Scientist: The target is a helix-turn-helix domain-containing protein from Streptosporangiaceae: MATATREKTGRPLRPRMPVPDPEVQPLLTVPEMGLIFGMSRASAYKAAHSDDIPTIRVGKLIMIPTAKLRELLGLS

The starting design is a 70-residue minibinder: DEEEEDADEMSFEEILREMIRFARRNPREFREHYDAFRRFILRRAREGPDGTRRADFARLNRILLRAADQ

Backbone model:
């Protein structure tokens, strides 16, 4: 049972970024995905390496397909 | 593993090299995402105050088109 606890990391989450229009910005960087989810840059990279976040990898470059991210979040 | 930095940590030239290498190794997958990759690269080039010059944009586009034609 979750009780009244402090923020997850002891710090407030930063302001979020809205999910951009896939026709304007079809791919996101990992920090941009982090802003959308309100997570730290380090947490965003960890999430990008998991199977939970759709990614496209080009060597060291990691990008997130905006349209697939919108579907994951239930957006149109 | 320590080299897994995202596009924000890479210079534009590094991004370009990675993209060209990928296109040569994975031409089918590159072609499938060509428009998205092109927009991503050009957006990154435009947003930097020291971004790619216009001649470099034309060179980038030719390189990407040749890779997509594979």
């Amino acid at each position: 049972m979750a009780t009244a606890t402090r923020e997850k990391t002891g710090r407030p989450l930063r302001p979020r970024m809205p999910v951009p229009d896939p026709e304007v910005q079809p791919l996101l960087t990992v920090p941009e995905m982090g802003l959308i989810f309100g997570m730290s840059r380090a947490s965003a990279y960890k999430a990008a390496h998991s199977d939970d976040i759709p990614t496209i990898r080009v060597g060291k470059l990691i990008m997130i397909p905006t349209a697939k991210l919108r579907e994951l979040l239930g957006l149109s | 593993d320590e080299e897994e930095e995202d596009a924000d940590e890479m210079s534009f030239e590094e991004i370009l090299r990675e993209m060209i290498r990928f296109a040569r190794r994975n031409p089918r997958e590159f072609r499938e995402h060509y428009d998205a990759f092109r927009r991503f690269i050009l957006r990154r080039a435009r947003e930097g105050p020291d971004g790619t010059r216009r001649a470099d944009f034309a060179r980038l586009n030719r390189i990407l088109l040749r890779a997509a034609d594979q």

Where is the site?

Colleague: It spans the target's strand residues I56, R57, V58 and L61 to M63, loop residues Q25 to L27, T29 and K60, and helical residues P31, E32, R41, A42, Y45 and H49. Every structure and outcome here is computed, and none is measured in an assay.

Scientist: What does the first step, E9S/F22Q, do to the binder?

Colleague: It is expected to be a much weaker binder. E9 has no lasting contact, while F22, in helix 2, rests against target V58. Glutamine may cover that nonpolar side chain poorly, but the variant has no reliable pose to show it.

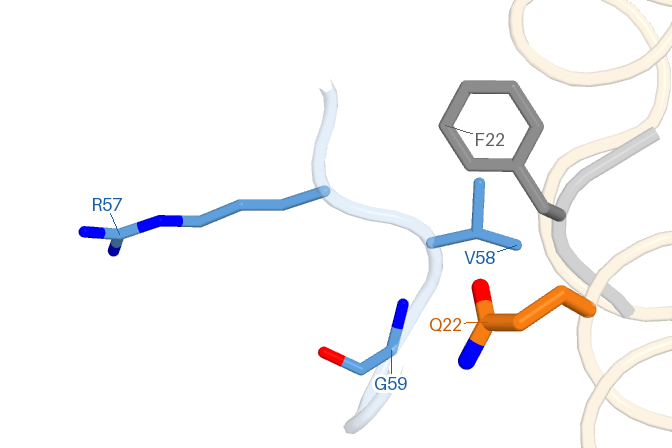
F22Q near target R57, V58 and G59, with the old side chain gray, the new one orange and target residues blue. Throughout, dashed lines are the polar contacts of just the one model drawn; the text counts only contacts that most of the models share.

Scientist: And E3H/F37I?

Colleague: Again, we expect a far weaker binder, with no dependable placement. E3 makes no regular contact, but F37, in helix 3, reaches target L27, I56, V58 and M63. Isoleucine is hydrophobic too, yet perhaps too short to span that patch.

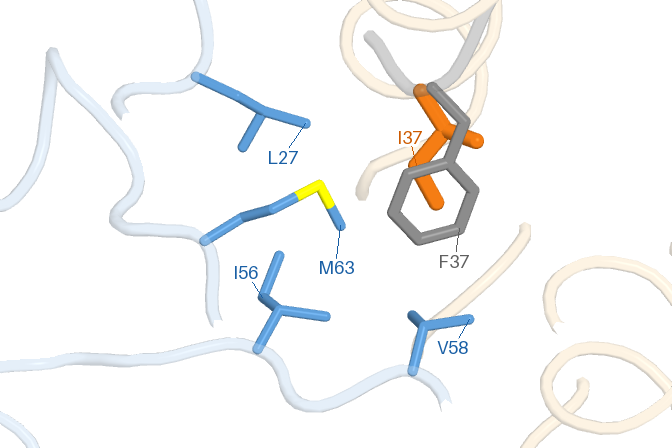
F37I with target L27, I56, V58 and M63.

Scientist: How about E5L/F22H?

Colleague: Much weaker binding is predicted. In the incumbent, our best design so far, E5 grazes target Y45 from helix 1 and F22 meets target V58. The variant's pose is uncertain, so neither substitution can be singled out.

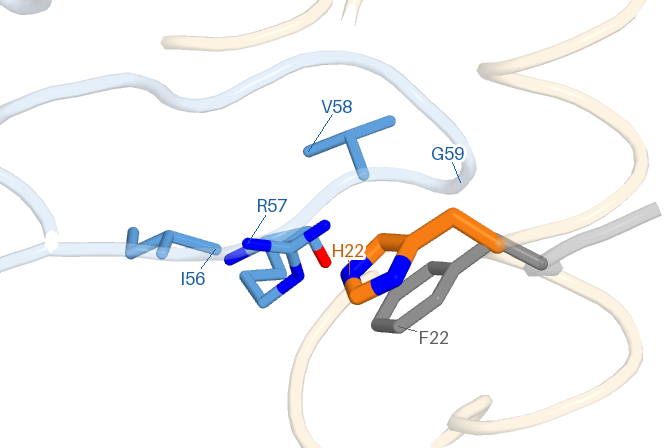
F22H beside target I56, R57, V58 and G59.

Scientist: What comes of E3D/F22L/F40L?

Colleague: A far weaker binder is expected, and it finds no clear pose. Besides changing E3, it removes the ring on target V58 and the helix 3 ring that lies across target L27, T29, L61 and M63. Leucines keep the nonpolar character but may leave gaps.

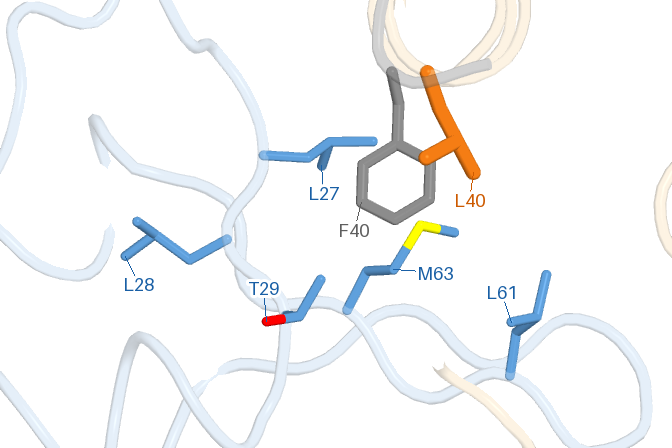
F40L with target L27, L28, T29, L61 and M63.

Scientist: Take A36L/F37Y.

Colleague: That is expected to be a weaker binder. A36 sits against target P26 and L27, where leucine could be crowded, and tyrosine brings a hydroxyl to F37's hydrophobic patch. Both explanations are inferences, since the new arrangement is unresolved.

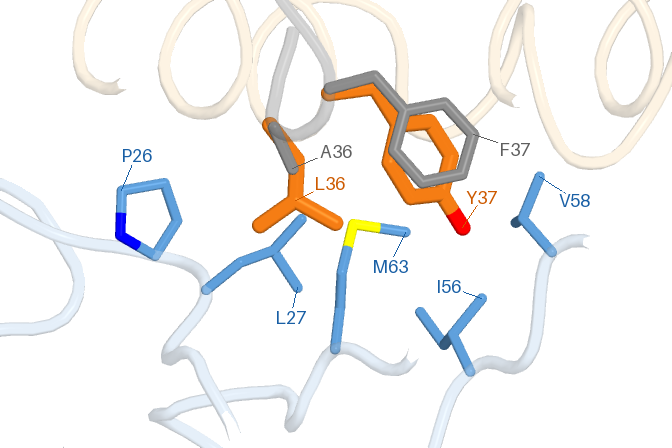
F37Y and A36L with target P26, L27, I56, V58 and M63.

Scientist: And E3R/R39F/R43E?

Colleague: The prediction is a weaker binder, without a trustworthy pose. On helix 3, R39 hydrogen-bonds to the backbone of target E23 and leans on target P26. R43 lies against target Q25 and forms a salt bridge with target E32. Reversing that charge plausibly turns attraction into repulsion.

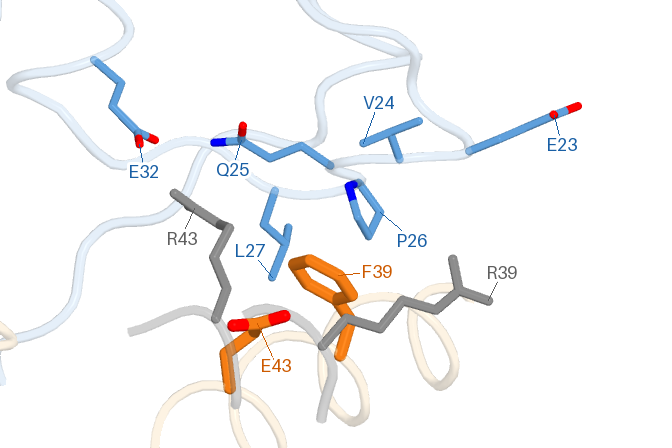
R39F and R43E with target E23, V24, Q25, P26, L27 and E32.

Scientist: What about E3R/F40L?

Colleague: We expect a much weaker binder, whose placement is unclear. Since E3 has no regular partner, suspicion falls on losing F40's broad contact with the target's loop and strand, though the substitution is not isolated.

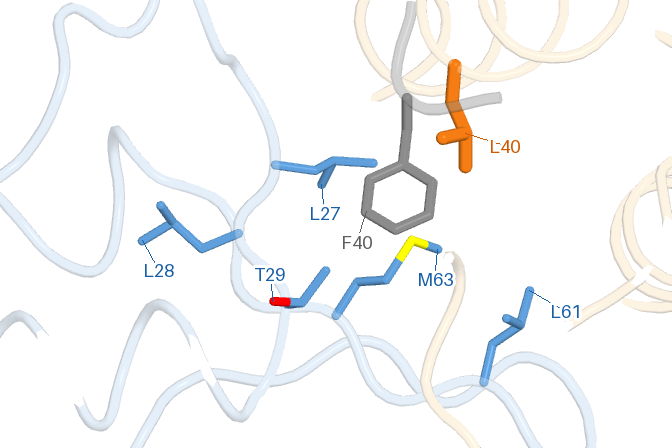
F40L among target L27, L28, T29, L61 and M63.

Scientist: How does E5R/F22K/R43K fare?

Colleague: It comes out far weaker in predicted binding and does not settle on the target. Position 5 reverses charge near target Y45, and position 22 gains a charge beside nonpolar target V58. K43 stays positive but may not reproduce arginine's pairing with target E32.

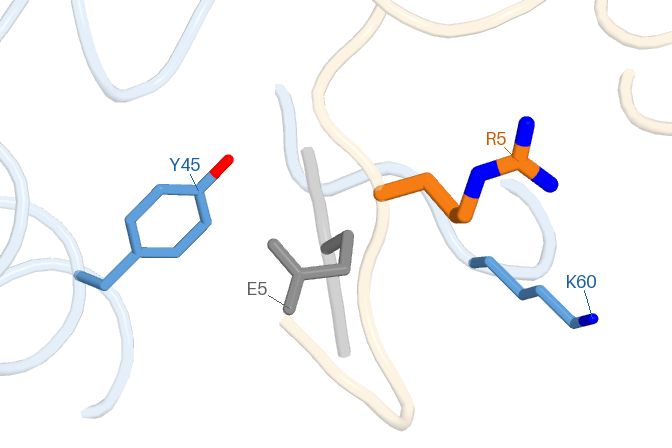
E5R with target Y45 and K60.

Scientist: And E3P/R44E?

Colleague: Expected binding is about unchanged, so the incumbent stays. Position 3 still lacks a lasting contact, and position 44 only brushes target T29 with either charge. Elsewhere, binder I15 gains target L61, M19 gains target M63, and R39 hydrogen-bonds to the backbone of target V24, while F37 loses target V58. Both substituted positions seem peripheral.

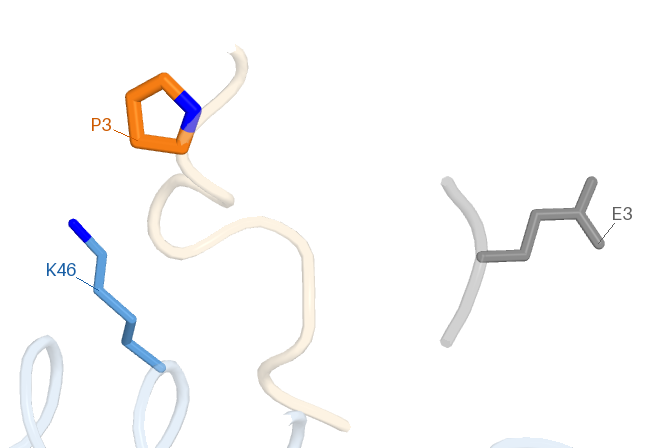
E3P near target K46, with the old binder laid onto the new pose.

Scientist: What happens with A7L/F40A?

Colleague: A much weaker binder is expected, with no convincing pose. Leucine adds bulk where A7 lightly touches target L61, and alanine strips away the ring at position 40. That probably leaves target L27, L61 and M63 poorly covered.

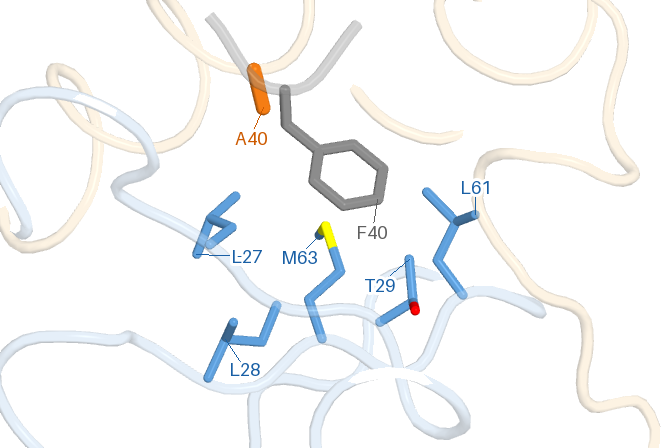
F40A with target L27, L28, T29, L61 and M63.

Scientist: And E18L/A67L?

Colleague: This is expected to be a stronger binder, and it becomes the incumbent. In helix 2, E18 skims target V58, G59 and K60, whereas L18 skims target V58, K60 and L61. Position 67, in helix 4, has no persistent target contact either way. Leucine may suit the nonpolar strand better, or support the binder's fold, but these faint contacts do not explain the gain.

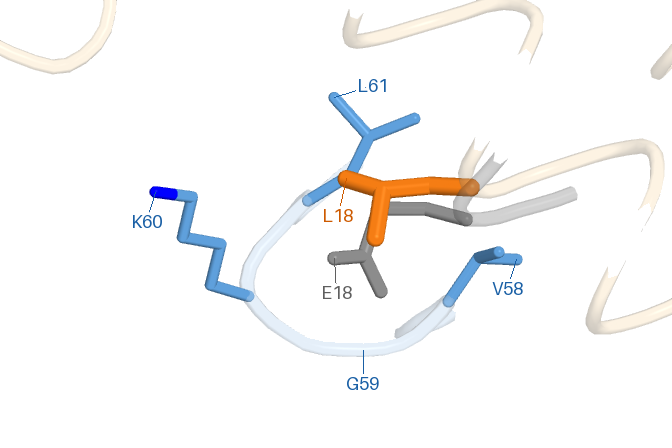
E18L with target V58, G59, K60 and L61.

Scientist: From there, what does E5Q/D8P do?

Colleague: It gives a far weaker expected binder with an indeterminate pose. The incumbent's E5 lies against target Y45, and D8 against target P31. Two negative charges disappear near target R41, and proline could distort helix 1.

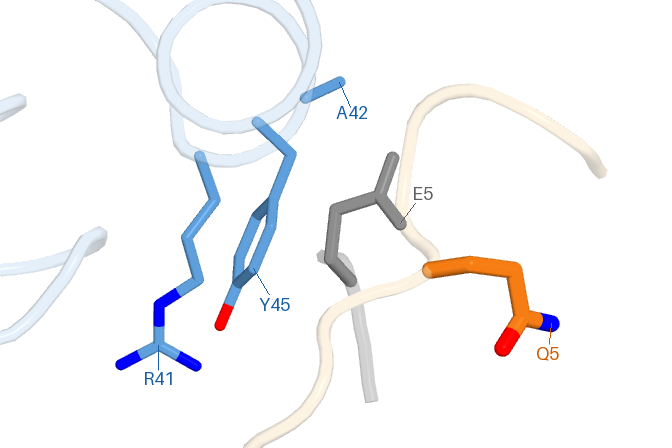
E5Q with target R41, A42 and Y45.

Scientist: How about I15L/F40H/R44Q?

Colleague: Predicted binding is much weaker, and the pose is unreliable. I15 and R44 only graze target L61 and T29, respectively. F40 is the likelier source of the loss, as histidine offers a smaller, more polar ring to a largely hydrophobic surface.

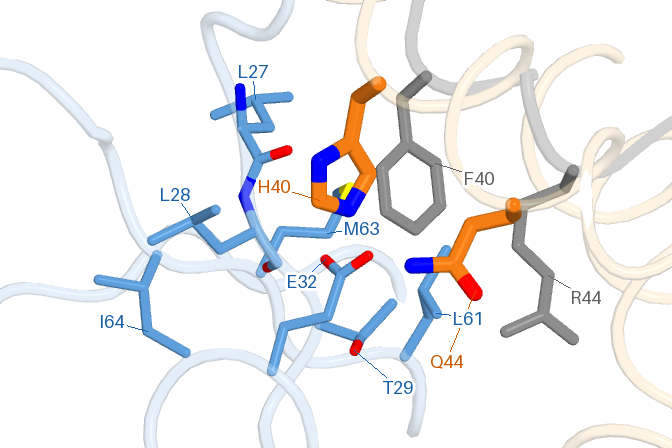
F40H and R44Q with target L27, L28, T29, E32, L61, M63 and I64, the variant laid onto the earlier design's pose.

Scientist: And D8Q/H33W?

Colleague: Here too we expect a much weaker binder, with no firm placement. D8, against target P31, becomes longer and neutral. H33, in helix 3, just reaches target I56, and tryptophan may be too bulky there. Either could be responsible.

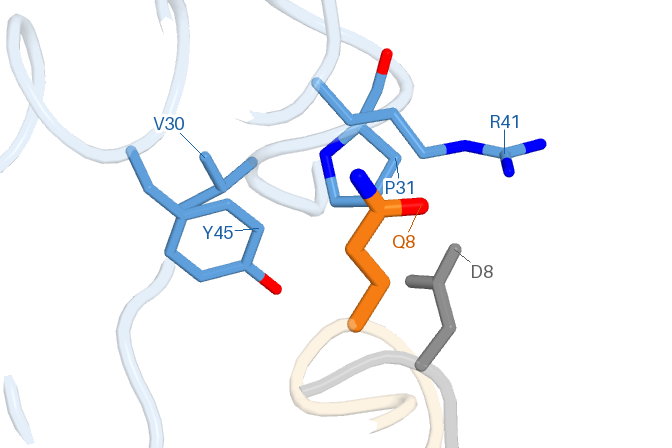
D8Q with target V30, P31, R41 and Y45, the variant laid onto the earlier design's pose.

Scientist: What of E14D/L18V?

Colleague: Far weaker binding is expected, and no clear pose emerges. Both helix 2 side chains shorten, which could break E14's salt bridge with target K60 and pull position 18 back from target V58 and L61. Aspartate and valine also favor helices less than the residues they replace.

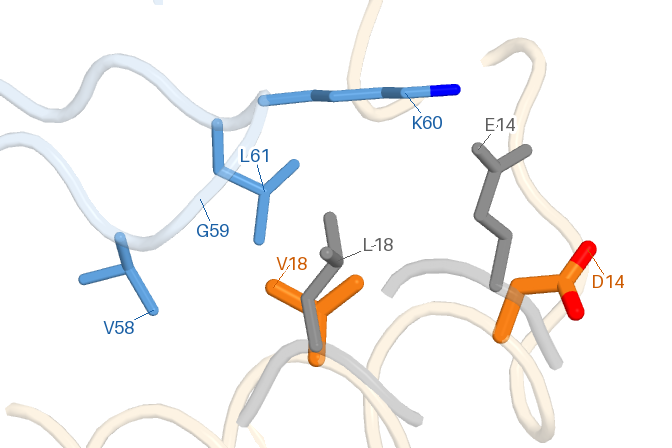
L18V and E14D with target V58, G59, K60 and L61.

Scientist: And M19F/R39A?

Colleague: The pair is expected to make a stronger binder and is carried forward. M19, in helix 2, contacts target V58, while F19 extends over target V58, L61 and M63. A39 keeps the contact with target P26 but gives up the hydrogen bond to target E23. Wider hydrophobic coverage plausibly drives the gain, although the substitutions are not separated.

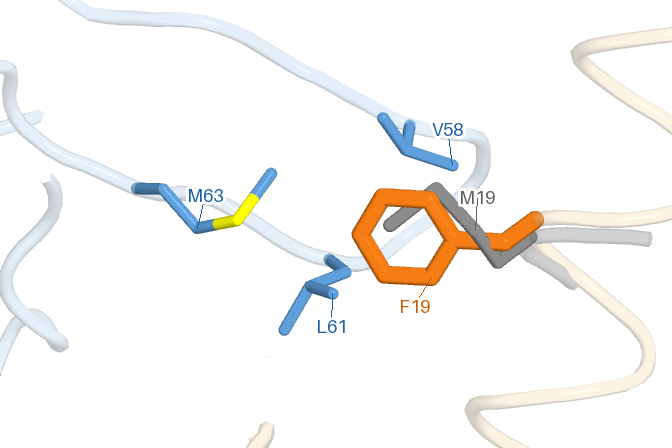
M19F with target V58, L61 and M63.

Scientist: What does F40L/R43H do to that incumbent?

Colleague: It is predicted to be a much weaker binder, lacking a credible pose. Leucine shrinks the side chain over target L27, T29, L61 and M63, and mostly neutral histidine is a poor replacement in the salt bridge to target E32. Both may contribute.

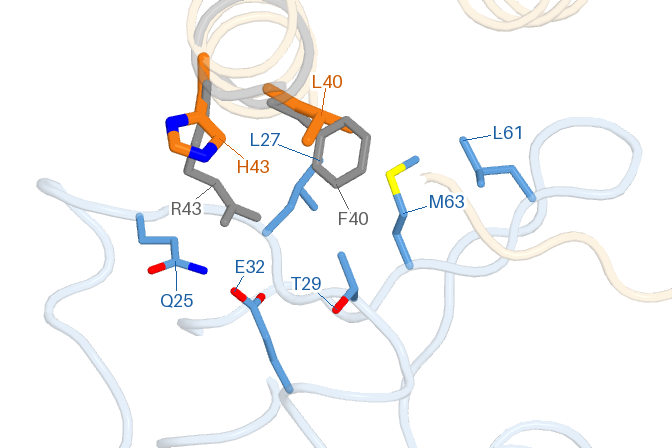
F40L and R43H with target Q25, L27, T29, E32, L61 and M63.

Scientist: And E2P/D6Q/F22H?

Colleague: We expect a stronger binder, which takes over as the incumbent. Position 2 remains without a regular contact. D6's salt bridge with target R41 becomes a light touch from Q6, and H22 rests on target V58 as F22 did. Binder E4 now lies against target Y45, hydrogen-bonding to its backbone and to target H49. Meanwhile, E5 loses its backbone hydrogen bond with target Y45, and E14 its salt bridge with target K60. A repositioned helix 1 may explain the gain. Since F22H also appears in the unfavorable E5L/F22H, its effect seems to depend on the accompanying substitutions.

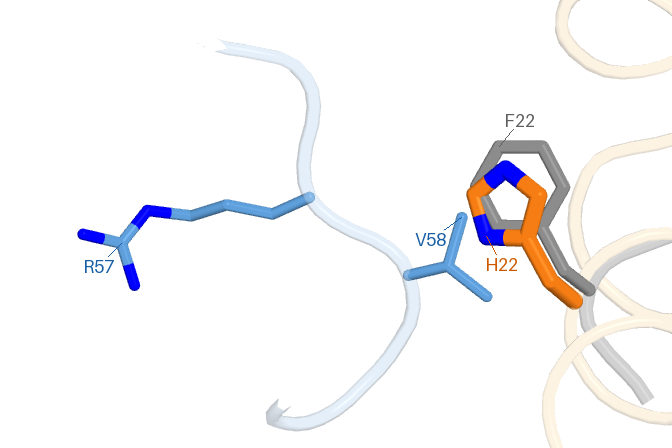
F22H with target R57 and V58.

Scientist: Which design is best overall?

Colleague: This one, carrying E2P/D6Q/E18L/M19F/F22H/R39A/A67L. It is expected to be a far stronger binder than the start, and its modelled interface is confident.

Its sequence is: DPEEEQADEMSFEEILRLFIRHARRNPREFREHYDAFRAFILRRAREGPDGTRRADFARLNRILLRLADQ

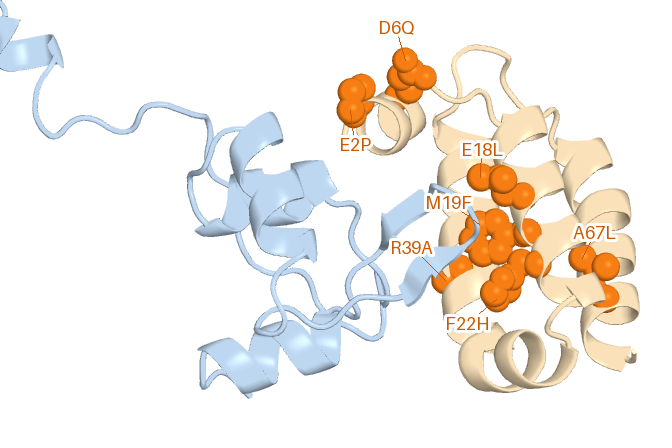
The final complex, with the target pale blue, the binder pale orange and side chains that differ from the start as orange spheres.

Scientist: So what does this target want from a binder?

Colleague: The predictions favor phenylalanines at binder positions 19, 37 and 40, together covering target L27, I56, V58, L61 and M63. Around them, they favor leucine at 18, a phenylalanine or histidine ring at 22, histidine at 33, and small alanines at 36 and 39 against target P26.

The edges call for complementary charges. Binder R43 pairs with target E32, binder E4 with target R57, and binder E5 and D8 with target R41. Those acidic residues also lie against target Y45.

The predictions argue against shrinking F37 or F40 or making them more polar, replacing R43, E5 or D8, and adding bulk at 33 or 36. Because every step combines substitutions, these are patterns across variants, and each position's individual contribution remains an inference.